Mutating a minibinder against a Streptomyces DUF7691 protein

The target was a DUF7691 domain-containing protein from Streptomyces.

Target sequence: MSHHLEMRTGDLRTVVRLLTAVEPTPEQQRMLGIVRERCEETDARFREDGRDGDLPVRQALDELLAGDFGREADPAYRHAFHALVACHFSDPTDLGWWRRLSWFSQVDDELAGLGVPSELRPSSFLFGGTPVPMPHSGDITPSTGVLPAARAAAVADAYEAVLPRLTGECAQTVGPLAKALRFEAEEWEGVQGLELGQTPDTIFFWCG

Starting binder sequence: SKEEEEKNLRITKKLLQVVVKELALTEEDEAEIWEKVLAKVSDYGGNLDLIYELIKKYRNEVYKRYQ

A model of the two together, with the target as the first chain:
């Protein structure tokens, strides 16, 4: 078991506004402090586990904020972006442990065989990369993707319709994902019409 | 029903997360507000507009200590 899949929902614009802020507001400065602390905690955990690389996540955050990258490829940039998302978005929904990327190809193929359109298959939203410019990780993981919250109902509908026909291993993957997306669809529908200060219209996926 | 009550709580929790992050409040602040909301959420029968106003009221009370 090598990789944990999670999803979080939030307003991606809040992250983008912080990344592009020339003069951060007091609220943005407070949030940036929280994000920096989270990056430092990640770096401490990497050191403790013997997983620290050449570029600390805390430094990668500074480079991401500046838009001035010292490396052509490093996973630390994706970890820094994950910290930004984790501090702005919802608590994570646990989608389980995943051994390798080729498993999603197998899931995609089985769903395709049952008539699920390509735009609704997991590969269409799990591996699209980060929604902001940054260097590649250099590896398949950590991987990222996004799905509009407005699309969650359609994806859940498609998966629920075929779930009884999936193989047991594939159903163990698709079932929890379908349930999580059904919950997001209900939450999205439930908040329509409220004048929220942030619109939680983005589902962010992280496999790290 | 129990299913509807569970759904309303999930939506209420999502609203809380949005509202506290608007002012960069901490996880500890969120937990404090959540306890107060839980104590009263059943009084509102799933009326999300009123629940949203309740959440903002408690968030603003907590936010006063940052001012």

All structures and effects described here were computed predictions, not measurements.

Trial 1 applied p.Lys21Ala + p.Lys40Glu + p.Asp49Lys to the binder. Lys21 had hydrogen-bonded to the backbone of target Cys87 and Phe89 and rested against His88 and Phe89. Lys40 had no stable contact, and Asp49 grazed target Leu194. The variant came out far behind in the prediction. It could not be placed reliably on the target, and no single mutation could be blamed.

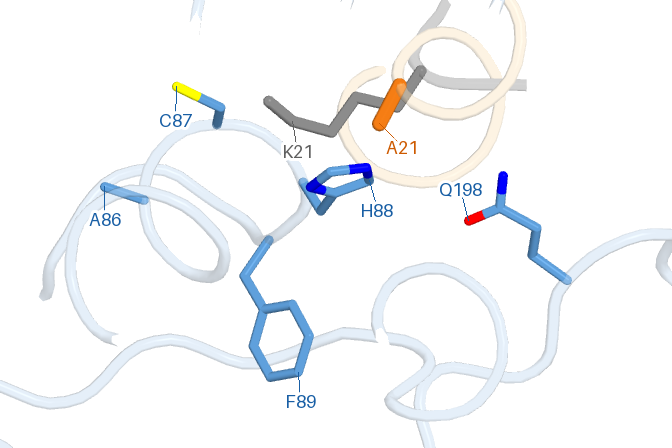
Binder p.Lys21Ala near target Cys87, His88 and Phe89, with the old side chain gray, the new one orange and target residues blue. In every panel, a dashed line is a polar contact in that particular model; the text counts only contacts that most of the models share.

Trial 2, p.Tyr66Lys, replaced a third-helix ring that lay against target Arg30. It was predicted to be strongly deleterious, and the binding position became uncertain. Lysine probably removed a useful flat surface while bringing like charge toward the arginine.

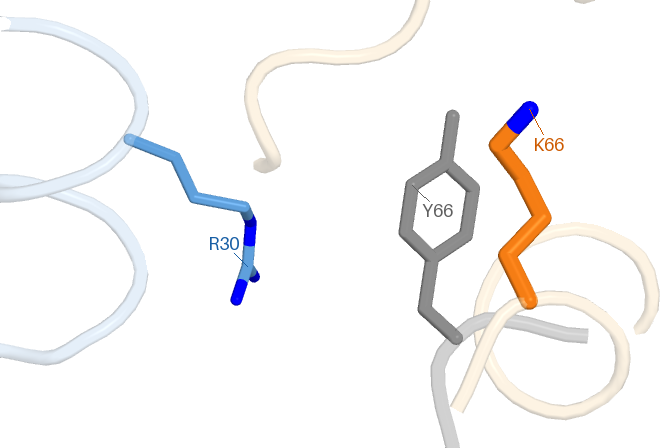
Binder p.Tyr66Lys beside target Arg30.

Trial 3 combined p.Lys21Ala + p.Ala24Gly + p.Glu28Lys. Lys21 had engaged target Cys87 through Phe89, Ala24 in the following loop touched target Met31, and Glu28 had no lasting partner. The combination underperformed greatly in silico, leaving no dependable complex to explain why.

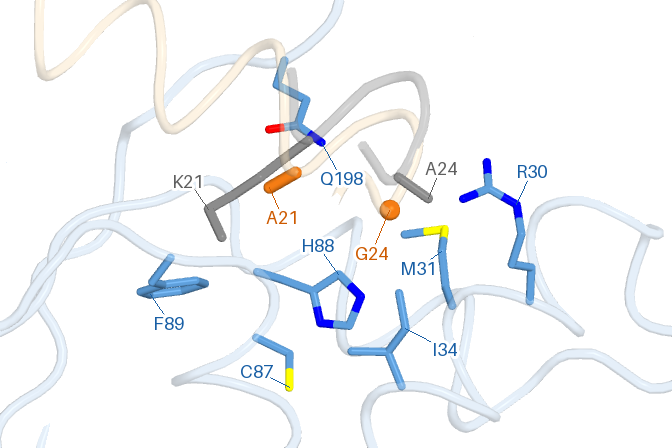
Binder p.Lys21Ala + p.Ala24Gly near target Met31, His88 and Phe89.

Trial 4 made p.Glu22Leu in the first helix, where glutamate had nestled against target Gly197 and Gln198 and hydrogen-bonded to their backbone. The result was a much poorer predicted binder with no settled placement. Leucine's side chain cannot accept hydrogen bonds, which likely cost the grip on this target loop.

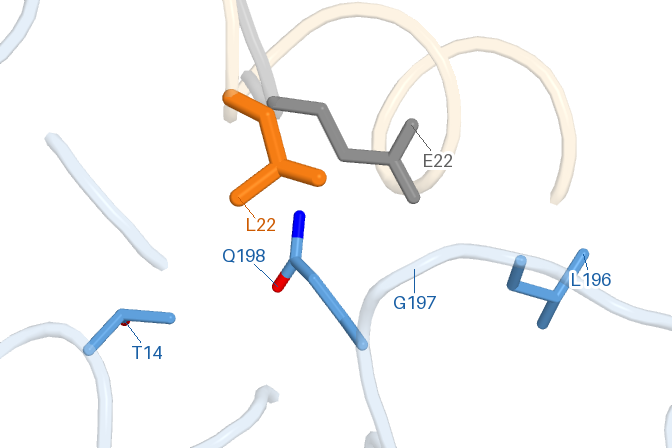
Binder p.Glu22Leu near target Gly197 and Gln198.

Trial 5 introduced p.Glu27Lys at a second-helix position with no persistent target contact. It came out far ahead in the prediction and became the working design. Lys27 formed a salt bridge with target Asp91, and binder Ile11 gained contact with target Gly190. Reversing the charge plausibly turned repulsion near the aspartate into attraction, showing how a residue outside an interface can be recruited into it.

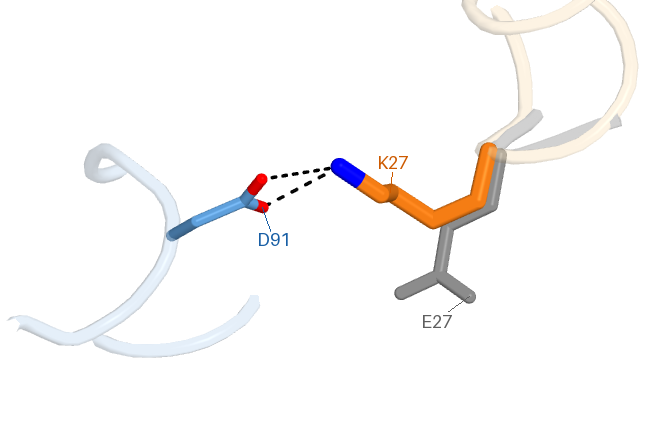
Binder p.Glu27Lys beside target Asp91.

Trial 6, p.Leu23Lys, altered the end of the first helix, where the backbone hydrogen-bonded to target Arg30. The variant underperformed the working design in silico. That bond survived, so the contacts did not explain the loss, though positive charge near the arginine may have contributed.

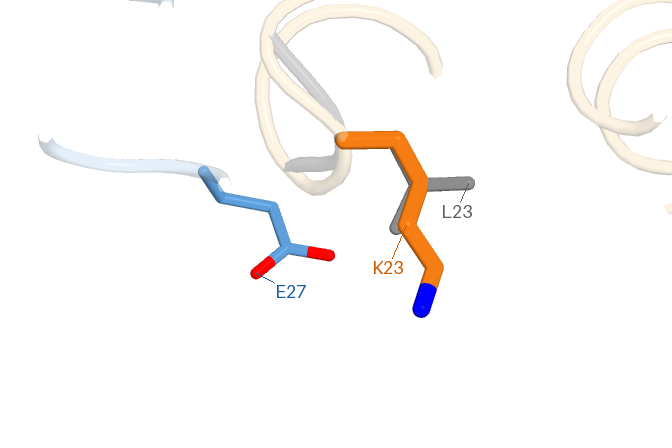
Binder p.Leu23Lys near target Glu27.

Trial 7 brought together p.Ile11Tyr + p.Lys14Leu + p.Ala24Phe. Ile11 had touched target Glu187 and Gly190, Lys14 formed salt bridges with target Glu184 and Glu187, and Ala24 now met target Glu27 and Met31. The set was predicted to be highly deleterious and gave no trustworthy arrangement. Lost charge pairing or crowding by the new rings could have been responsible.

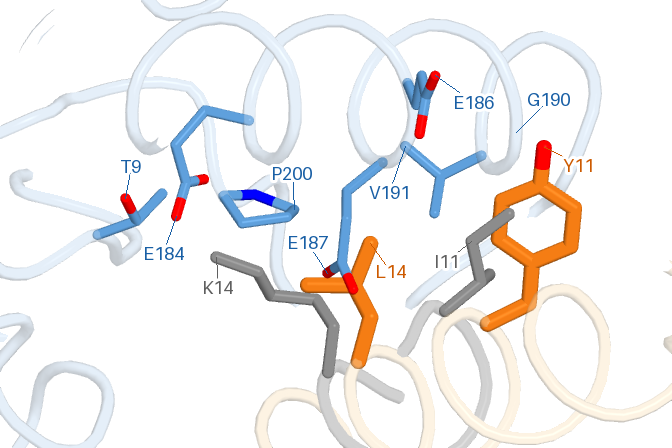
Binder p.Ile11Tyr + p.Lys14Leu near target Glu184, Glu187 and Gly190.

Trial 8 tested p.Ala24Gly alone, removing the methyl group beside target Glu27 and Met31. It fell far behind in the prediction, with its placement unresolved. Glycine probably both sacrificed packing and loosened the loop.

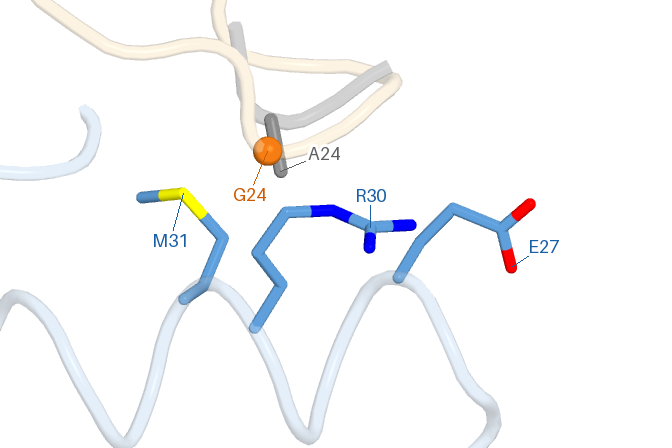
Binder p.Ala24Gly near target Glu27, Arg30 and Met31.

Trial 9 combined p.Lys21Ala + p.Leu48Phe + p.Gln67Leu. Lys21 had still engaged target Cys87 through Phe89, Leu48 lay against target Gly190, and terminal Gln67 had no regular partner. This was a better predicted binder and became the working design, retaining Lys27.

The backbone of Ala21 hydrogen-bonded to target Gln198, Phe48 only brushed target Gly190 and Leu194, and Leu67 stayed unengaged. Binder Lys27 gained a hydrogen bond to the backbone of target Phe89, while Gln17 lost its bond to target Asp91 and Tyr52 its contact with target Leu194. Lys27 may have taken over part of Lys21's role, which would fit the poor showing of earlier Ala21 variants lacking it. Still, none of the three mutations could be credited individually.

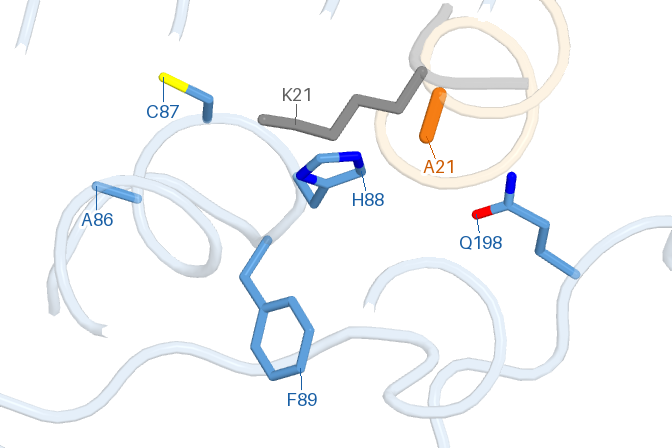
Binder p.Lys21Ala near target Phe89 and Gln198.

Trial 10 made p.Gln17Asn + p.Leu23Lys + p.Thr26Ser. Gln17 had rested on target Phe89 and Ser90, Leu23's backbone bonded to target Arg30, and Thr26 skimmed target Ile34. The variant underperformed badly in silico and had no reliable binding geometry. Lys23 had already been unfavorable alone, and shortening Gln17 may have added to the damage.

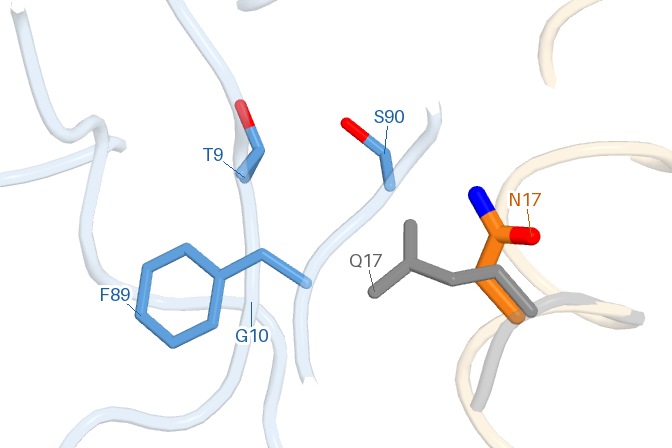
Binder p.Gln17Asn near target Phe89 and Ser90.

Trial 11, p.Lys7Asn, changed a first-helix residue lying against target Glu186. The prediction put it far behind, without a convincing complex. Short, neutral asparagine presumably lacked the reach and charge that suit this acidic patch, and it also favors helices less.

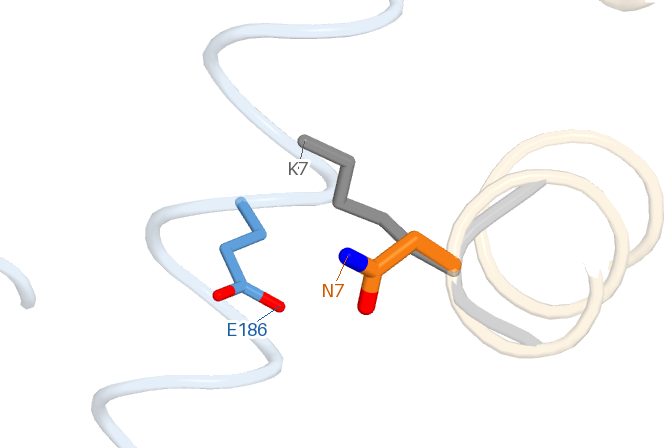
Binder p.Lys7Asn beside target Glu186.

Trial 12 introduced p.Lys7His + p.Lys27His + p.Tyr52Asn. Lys7 had contacted target Glu186, and Lys27 held target Phe89 and Asp91. Tyr52 lay along target Glu195 and Leu196, hydrogen-bonding to the former's backbone. A much poorer predicted binder resulted, its orientation unclear. Histidine is mostly uncharged at neutral pH and probably replaced lysine poorly, though losing the tyrosine ring could also have mattered.

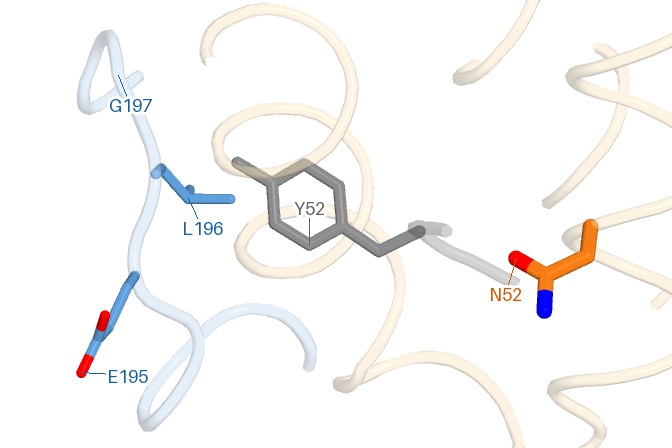
Binder p.Tyr52Asn near target Glu195 and Leu196.

Trial 13 tested p.Arg10Ala + p.Lys27Met + p.Asp49His. Arg10 had leaned on target Phe183 and formed salt bridges with Glu186 and Glu187. Lys27 bonded to target Phe89 and Asp91, and Asp49 grazed target Leu194. Together the mutations were predicted to be severely deleterious. New contacts could not be assigned, but removing positive charges facing acidic residues was a likely cause.

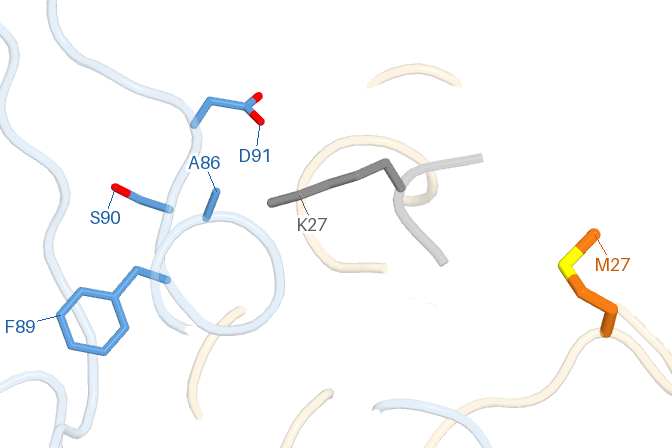
Binder p.Lys27Met near target Phe89 and Asp91.

Trial 14 applied p.Val18Tyr + p.Glu22Gln + p.Tyr66Asp. Val18 had touched target Gln198 and Pro200, Glu22 bonded to the backbone of target Gly197 and Gln198, and Tyr66 covered target Arg30. The variant came out far behind in the prediction.

Tyr18 still touched target Pro200 and made a backbone hydrogen bond to Gln198, Gln22 shifted its bonding to the backbone of target Leu196, and Asp66 left the interface. Elsewhere, binder Gln17 regained bonding to target Asp91, while Ala21 lost its bond to target Gln198, among other shifts. The losses at positions 22 and 66 plausibly outweighed the gains, since each had been sensitive alone.

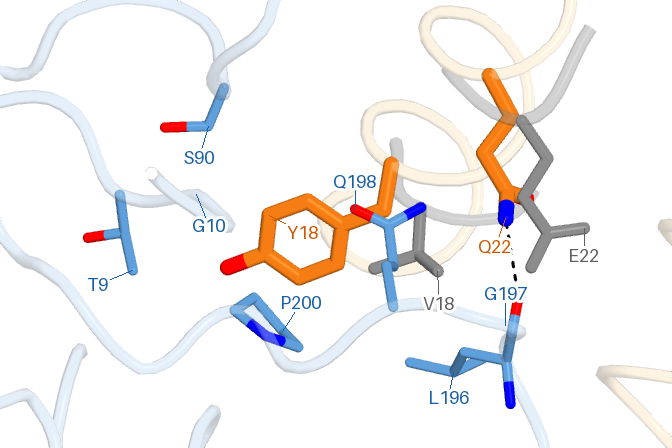
Binder p.Val18Tyr + p.Glu22Gln near target Leu196, Gln198 and Pro200.

Trial 15 combined p.Glu22His + p.Thr26Trp + p.Asp49Ile. Glu22 had held target Gly197 and Gln198, while Thr26 and Asp49 lightly met target Ile34 and Leu194, respectively. It underperformed by a wide margin in silico and found no clear fit. Losing the glutamate was again a suspect, as was tryptophan's bulk.

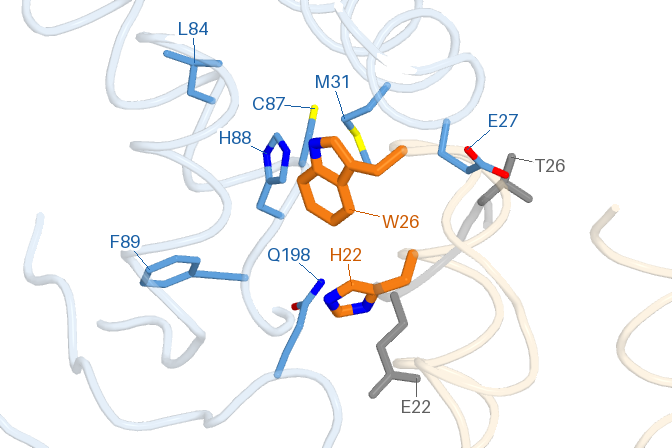
Binder p.Glu22His + p.Thr26Trp near target Met31, His88 and Gln198.

Trial 16 made p.Ala24Glu at the loop position touching target Glu27 and Met31. This gave a far poorer predicted binder of uncertain placement. A longer, acidic side chain probably fitted badly and repelled the target's glutamate.

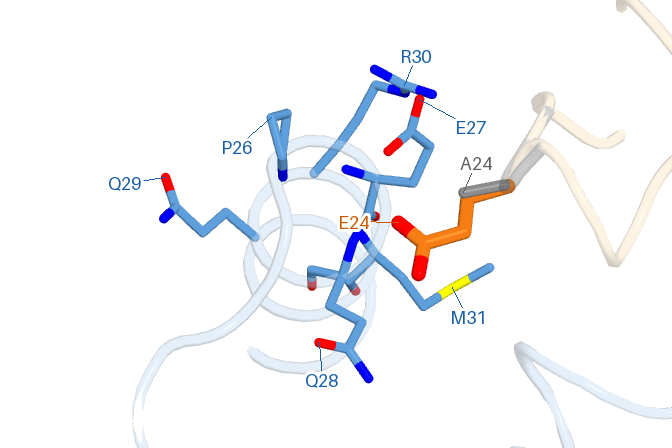
Binder p.Ala24Glu near target Glu27 and Met31.

Trial 17 isolated p.Asp49Lys, at a third-helix position that scarcely reached target Leu194. It was predicted to be neutral and was not kept. Lys49 settled against that leucine, so closer contact need not bring improvement. The result suggested that trial 1 had suffered from its other mutations, although the working design had since changed.

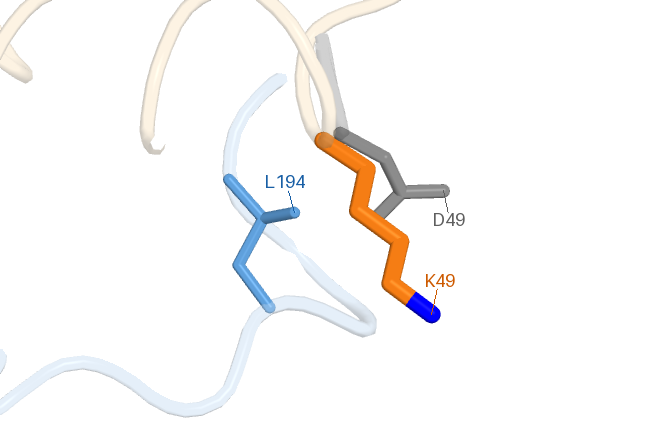
Binder p.Asp49Lys beside target Leu194.

The best design overall came from trial 9, carried p.Lys21Ala + p.Glu27Lys + p.Leu48Phe + p.Gln67Leu, and far outperformed the start in silico, with a confidently modelled interface.

Final binder sequence: SKEEEEKNLRITKKLLQVVVAELALTKEDEAEIWEKVLAKVSDYGGNFDLIYELIKKYRNEVYKRYL

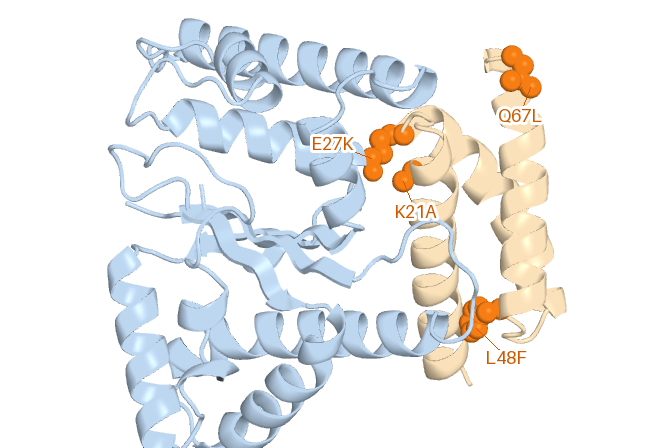
The final complex, with the target pale blue, the binder pale orange and side chains differing from the start as orange spheres.

Against this target, the predictions favor long, positive side chains facing acidic patches: binder Lys7, Arg10 and Lys14 toward target Glu184, Glu186 and Glu187, and binder Lys27, the clearest gain, toward target Asp91. They also favor glutamate at binder position 22 for the target backbone at Gly197 and Gln198, alanine at 24 against target Met31, and tyrosine at 66 against target Arg30. Binder Ile11, Leu15, Val18 and Tyr52 supply nonpolar packing, though these, like Arg10 and Lys14, were never mutated alone.

The predictions disfavor stripping those positive charges, replacing binder Glu22, shrinking or enlarging Ala24, and putting lysine at 23 or 66 near target Arg30. Alanine at 21 was favored only in a design that also held Lys27, so a mutation is best judged together with its neighbors.